# A minibinder against a Bacillales McjB C-terminal domain protein

The target is a microcin J25-processing protein McjB C-terminal domain-containing protein from Bacillales, or possibly one domain of it: MLRKIKNLLAMNNRMKLYLLEALLYLGWARILKARQFAKVAPTLGIEREETSHEHHETTERTLGYVSRSVRTMAKHTPWESKCMVMAMAAMKMLERRGIESTLYLGTAKDHTGKMIAHAWLRSGPYYITGYEEMNKFITVNTFANKLSVRGEASKMRQTS

The starting design is a minibinder of 76 residues: DEEDELSEEELELRIKIIEGFFQGNLDSNYSDSELKKMDKFLDKLEEKQKKKRKKEPKVYQPPFDEEEEEEEEELL

The site is extended. The binder's first helix lies against the target's Phe37, Val40, Met84 and a sheet surface bearing Leu105 and Val140. Its second helix passes the target's Lys109 and Ile138, a long loop follows the strand around target Tyr126, and the third helix meets a helical face around target Arg68.

All structures and effects described here come from computational prediction, and none from a binding measurement. Mutations are always in the binder, and each mutant is made from, and compared with, the best design so far.

## The long loop and the first two helices

Gln61Leu/Pro62Asn is predicted to be neutral. Leucine cannot keep the glutamine's hydrogen bond to target Tyr131. Asparagine gives up the proline's packing against target Leu63, Gly64 and Tyr126, but hydrogen-bonds to Ser67. That bond and new contacts along the first helix may offset the losses. The starting design is retained.

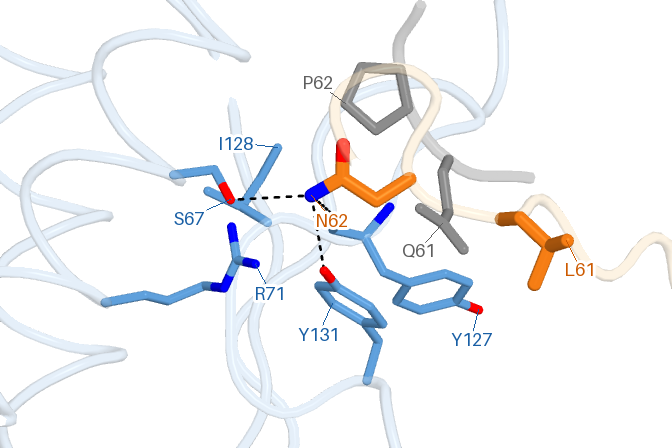
Gln61Leu/Pro62Asn near target Ser67, Tyr127 and Tyr131, with the old binder laid onto the new pose, old side chains in gray, new ones in orange and target residues in blue. Dashes in these pictures mark polar contacts in a single prediction; the description keeps to bonds found in a majority of the models.

With Phe22Gly/Glu46Leu, the modelled interface deteriorates, and the pair is dropped. The phenylalanine lies among target Lys33, Phe37, Val40 and Met84, and the glutamate against Ile138. The mutant cannot be placed reliably, so its contacts are unknown. Glycine plausibly empties a hydrophobic site and loosens the helix, although Glu46Leu may contribute.

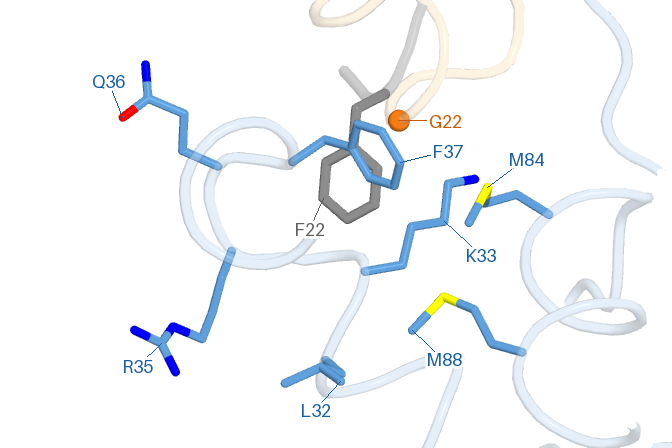
Phe22Gly among target Lys33, Phe37, Met84 and Met88.

Leu42Ala is expected to leave affinity much the same and is not kept. In the second helix, leucine rests on target Thr107 and Met115, whereas alanine only grazes Thr107 and Ile138. The extra bulk appears dispensable.

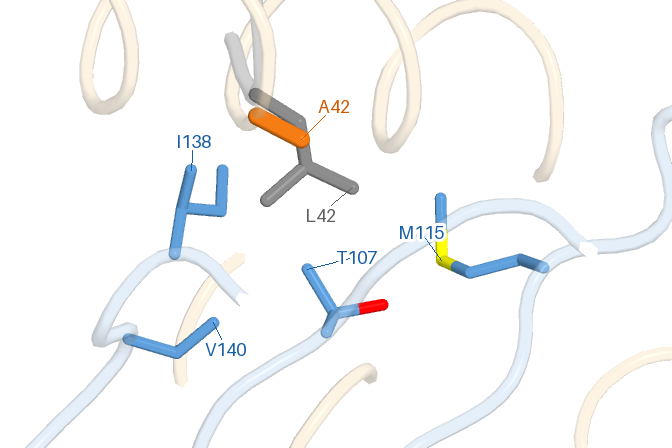
Leu42Ala beside target Thr107, Met115, Ile138 and Val140.

Glu19Asp/Asp65Lys makes no appreciable predicted difference and is set aside. The shorter acid at position 19 nearly loses contact with target Phe37. In the loop, aspartate just reaches target Arg61, and lysine finds no lasting partner. Both positions seem peripheral, and the accompanying loss of the salt bridge from binder Glu69 to target Arg68 is tolerated.

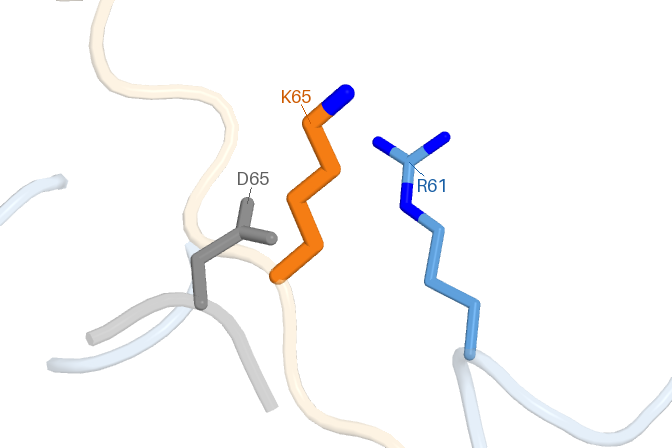
Asp65Lys near target Arg61.

## The strand pairing and its flanks

For Tyr60Ile/Glu68Gln, the predicted effect is neutral, and neither mutation is kept. Like tyrosine, isoleucine lies against target Tyr126 and pairs with the backbone of Tyr127, a main-chain bond that needs no aromatic ring. In the third helix, glutamine forfeits the glutamate's salt bridge to target Arg61 and hydrogen bond to Tyr65, without evident net cost.

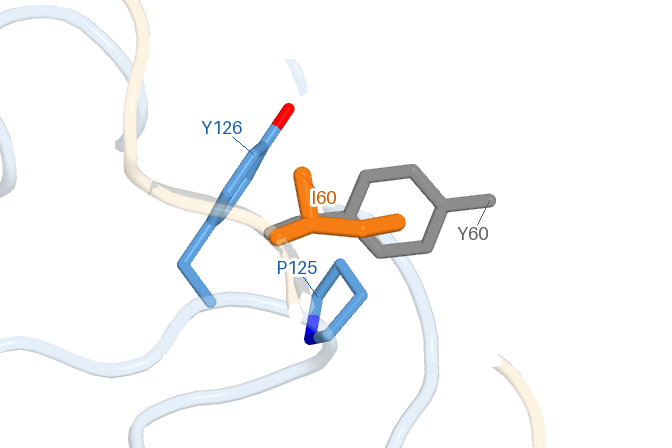
Tyr60Ile beside target Pro125 and Tyr126.

Gln61Pro/Leu76Phe is expected to bind about as well as the starting design, which stays in place. Proline preserves packing against target Tyr131 without the hydrogen bond. At the binder's C terminus, leucine contacts target Thr72 and His76, while phenylalanine merely brushes His76, so the larger side chain brings no added packing.

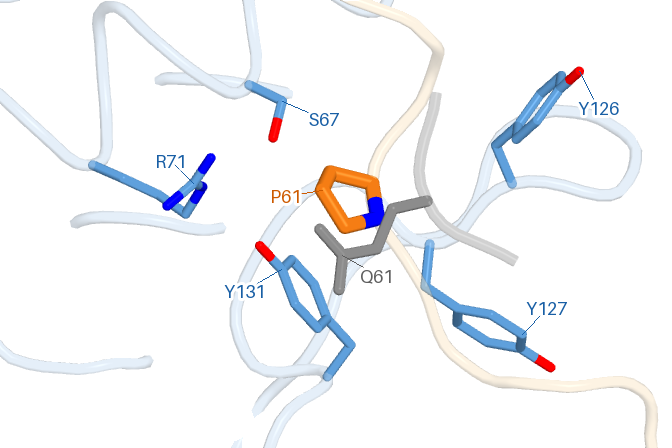
Gln61Pro near target Tyr126, Tyr127 and Tyr131.

Leu35Phe/Glu68Lys leaves the modelled interface no better or worse and is not adopted. Phenylalanine turns a glancing contact with target Met115 into fuller packing, while lysine loses the glutamate's bonds to target Arg61 and Tyr65. Since both neutralizing and reversing this charge are tolerated, the salt bridge probably contributes little here.

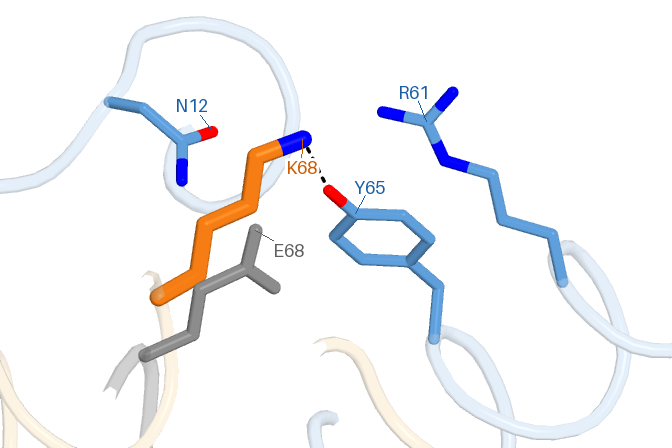
Glu68Lys near target Asn12, Arg61 and Tyr65.

## Along the first helix

Phe22Trp is predicted to be beneficial and gives the new best design so far. Tryptophan retains the contacts with target Lys33, Phe37, Val40 and Met84, including the backbone hydrogen bond to Lys33. It also reaches target Met88 and hydrogen-bonds to the backbone of Arg35. An indole offers more surface than a phenyl ring, plus an NH donor, which probably suits a hydrophobic pocket edged by main-chain carbonyls.

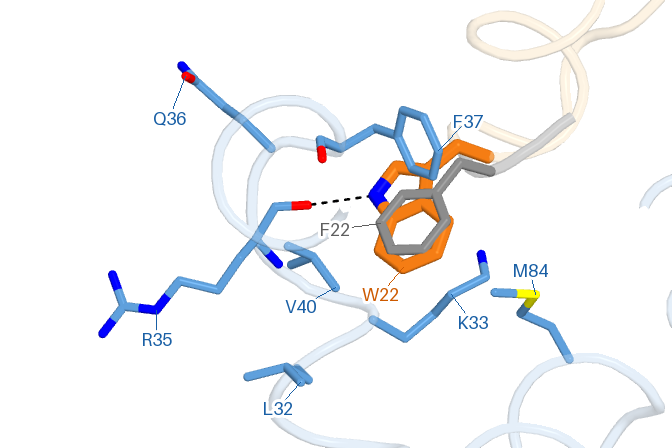
Phe22Trp among target Lys33, Arg35, Phe37, Val40 and Met84.

Ile15Glu is predicted to be neutral, so isoleucine remains. Neither side chain makes a persistent contact with the target, which probably explains why exchanging a hydrocarbon for a charge matters so little.

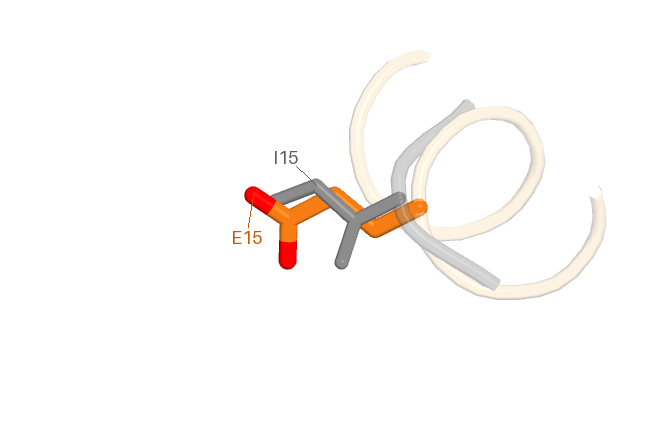
Ile15Glu, with no target residue close enough to be drawn.

## The helical face and the adjoining loop

Gln23Asp/Glu72Tyr is expected to enhance affinity, and both mutations are carried forward. Position 23 has no stable target contact before or after. At position 72, tyrosine gives up a salt bridge to target Arg68 but settles among Met11, Met15, Leu19, Tyr65, Arg68, Ser69 and Thr72, hydrogen-bonding to Ser69. Covering this largely nonpolar groove is the likelier source of the gain, although the mutations are not tested separately.

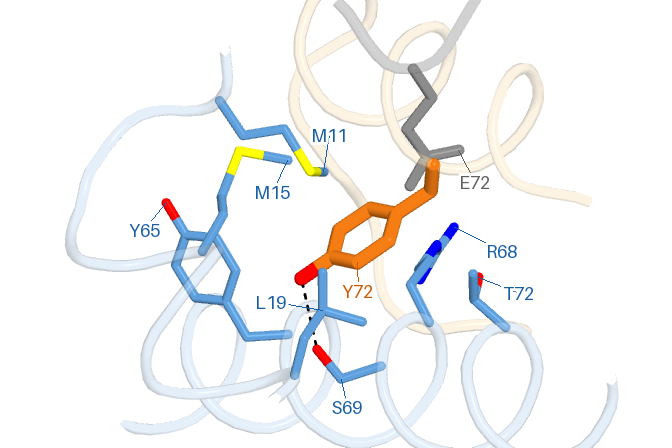
Glu72Tyr among target Met11, Met15, Leu19, Tyr65 and Ser69, with the old binder laid onto the new pose.

The Pro63Lys mutant is expected to be a weaker binder and is discarded. Proline sits against target Glu60 and Tyr126. Lysine makes only a backbone hydrogen bond to that glutamate, with no salt bridge despite the opposite charges. Binder Pro62 also loses its backbone bond to target Arg68. The proline ring at 63 may both supply packing and hold the loop in shape.

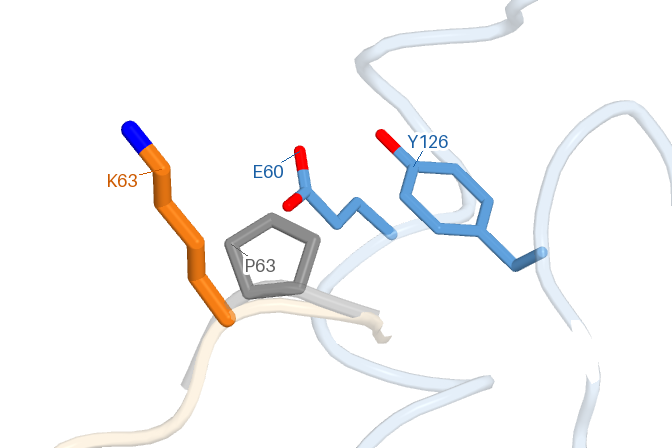
Pro63Lys beside target Glu60 and Tyr126.

## The sheet surface and the outlying contacts

With Ile17Phe/Tyr60Glu, the modelled interface improves, and both mutations join the best design so far. Isoleucine hardly reaches target Val140, whereas phenylalanine spreads over Leu105, Gly106, Thr107, Ala117 and Val140. Small residues such as glycine and alanine can leave room for a flat ring. Glutamate at 60 keeps the same contacts with target Tyr126 and Tyr127, so the gain more plausibly arises at 17, though a charge effect cannot be excluded.

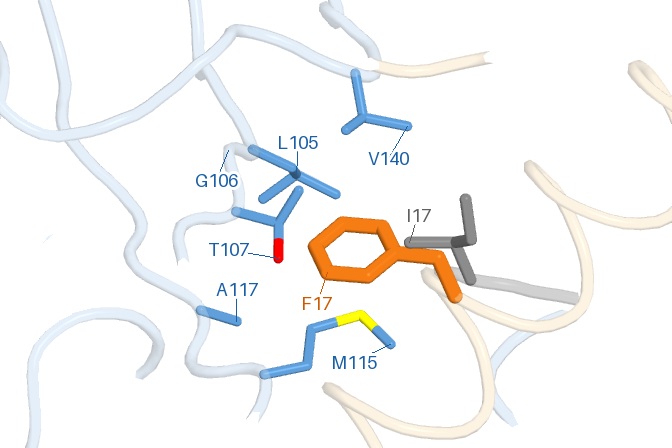
Ile17Phe against target Leu105, Gly106, Thr107, Ala117 and Val140.

Asp39Gln/Leu75Tyr is predicted to be strongly deleterious and is rejected. Glutamine reduces the salt bridge with target Lys109 to a hydrogen bond. Leucine at 75 fits among target Lys4, Asn7, Leu8, Met11 and Thr72, with a backbone bond to His76; tyrosine keeps only Asn7 and Met11. Binder Glu68 also loses packing, despite new contacts at Leu76. The ring may fit poorly and shift the third helix, but the lost charge pair could matter too.

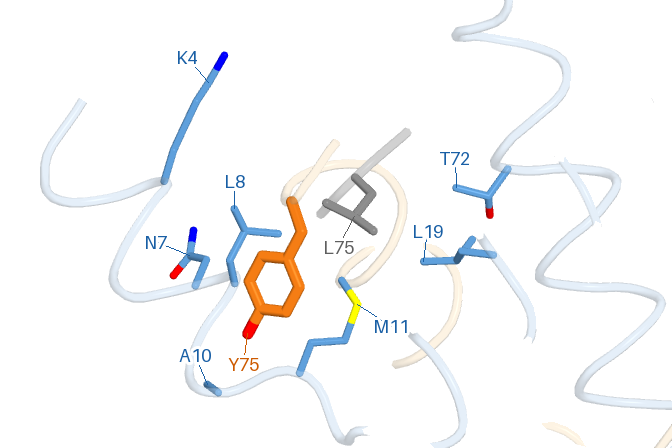
Leu75Tyr near target Lys4, Asn7, Leu8, Met11 and Thr72.

Pro62Ala/Glu74Lys has little effect on predicted affinity and is not retained. Alanine still meets target Leu63 and Tyr126, but loses Gly64, Ile128 and the backbone bond to Arg68. Lysine rests against target Asn7, and other new contacts from the third helix may compensate. Position 62 has now tolerated both asparagine and alanine, suggesting that it is less demanding than 63.

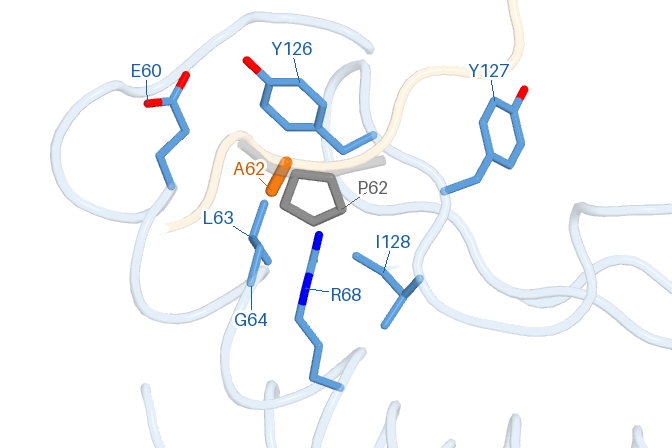
Pro62Ala beside target Leu63, Gly64, Arg68, Tyr126 and Ile128.

## The first helix against the sheet

Arg14Tyr/Phe21His is expected to reduce affinity sharply, and neither mutation is kept. Tyrosine removes a positive charge from beside target Arg48, but loses packing against Arg48 and Asn141, keeping only Val140. The phenylalanine at 21 is surrounded by target Cys83, Met84, Leu105, Ala117, His118 and Ala119, of which histidine retains just Ala117. Binder Phe17 and Ile18 lose contacts as well. A smaller, more polar ring probably suits this pocket poorly, though its share of the loss is not isolated.

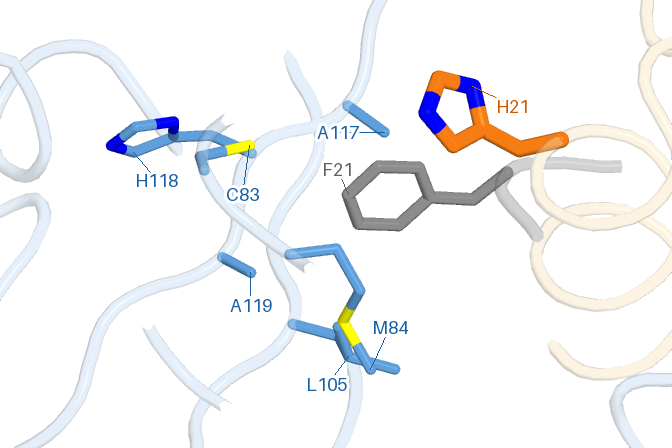
Phe21His among target Cys83, Met84, Leu105, Ala117, His118 and Ala119.

Arg14Gln/Ile18Thr is expected to be a stronger binder, and both mutations are adopted. Glutamine preserves the arginine's packing, replaces the like-charge encounter with a hydrogen bond to target Arg48, and bonds to the backbone of Val140. Threonine keeps contact with target Phe37 and Leu105, adds Phe143 and hydrogen-bonds to Asn141. Binder Leu11 now also meets target Arg48. Relief of repulsion and the new polar bonds may both contribute.

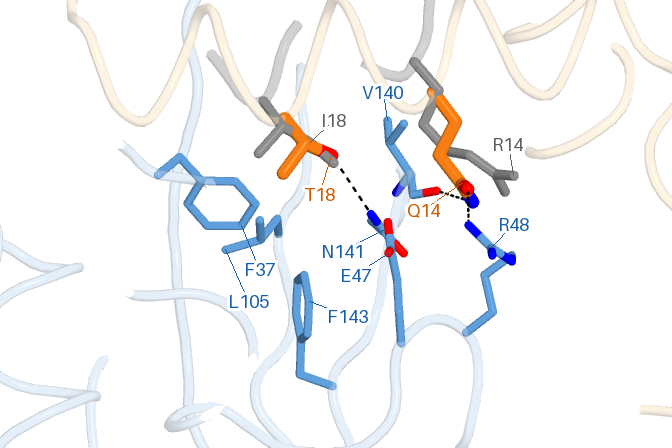
Arg14Gln/Ile18Thr near target Phe37, Arg48, Leu105, Val140, Asn141 and Phe143.

## The interface as a whole

The best design overall carries Arg14Gln/Ile17Phe/Ile18Thr/Phe22Trp/Gln23Asp/Tyr60Glu/Glu72Tyr. It is predicted to be far better than the starting design, and its interface is modelled with confidence.

Its sequence is: DEEDELSEEELELQIKFTEGFWDGNLDSNYSDSELKKMDKFLDKLEEKQKKKRKKEPKVEQPPFDEEEEEEYEELL

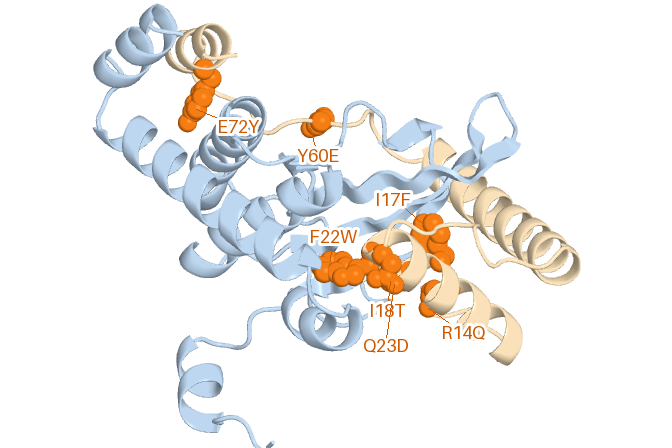
The whole final complex, with the target in pale blue, the binder in pale orange and side chains that differ from the start as orange spheres.

The predictions favor an aromatic face on the binder's first helix: Phe17 on the target's sheet, Phe21 beside target Met84 and Leu105, and Trp22 in the pocket by target Phe37. Only for Trp22 is the gain shown by a single mutation. Near target Arg48 and Asn141, they favor uncharged hydrogen-bonding side chains, such as binder Gln14 and Thr18.

Elsewhere in the binder, they favor proline at 63, tyrosine at 72, leucine at 75 and possibly an acid at 39. Position 60 holds its backbone pairing with varied side chains, and positions 15, 42, 61, 62 and 68 tolerate the replacements tried. The predictions argue against lysine at 63 and, on the less direct evidence of double mutants, against glycine at 22, histidine at 21, tyrosine at 75 and a positive charge facing target Arg48.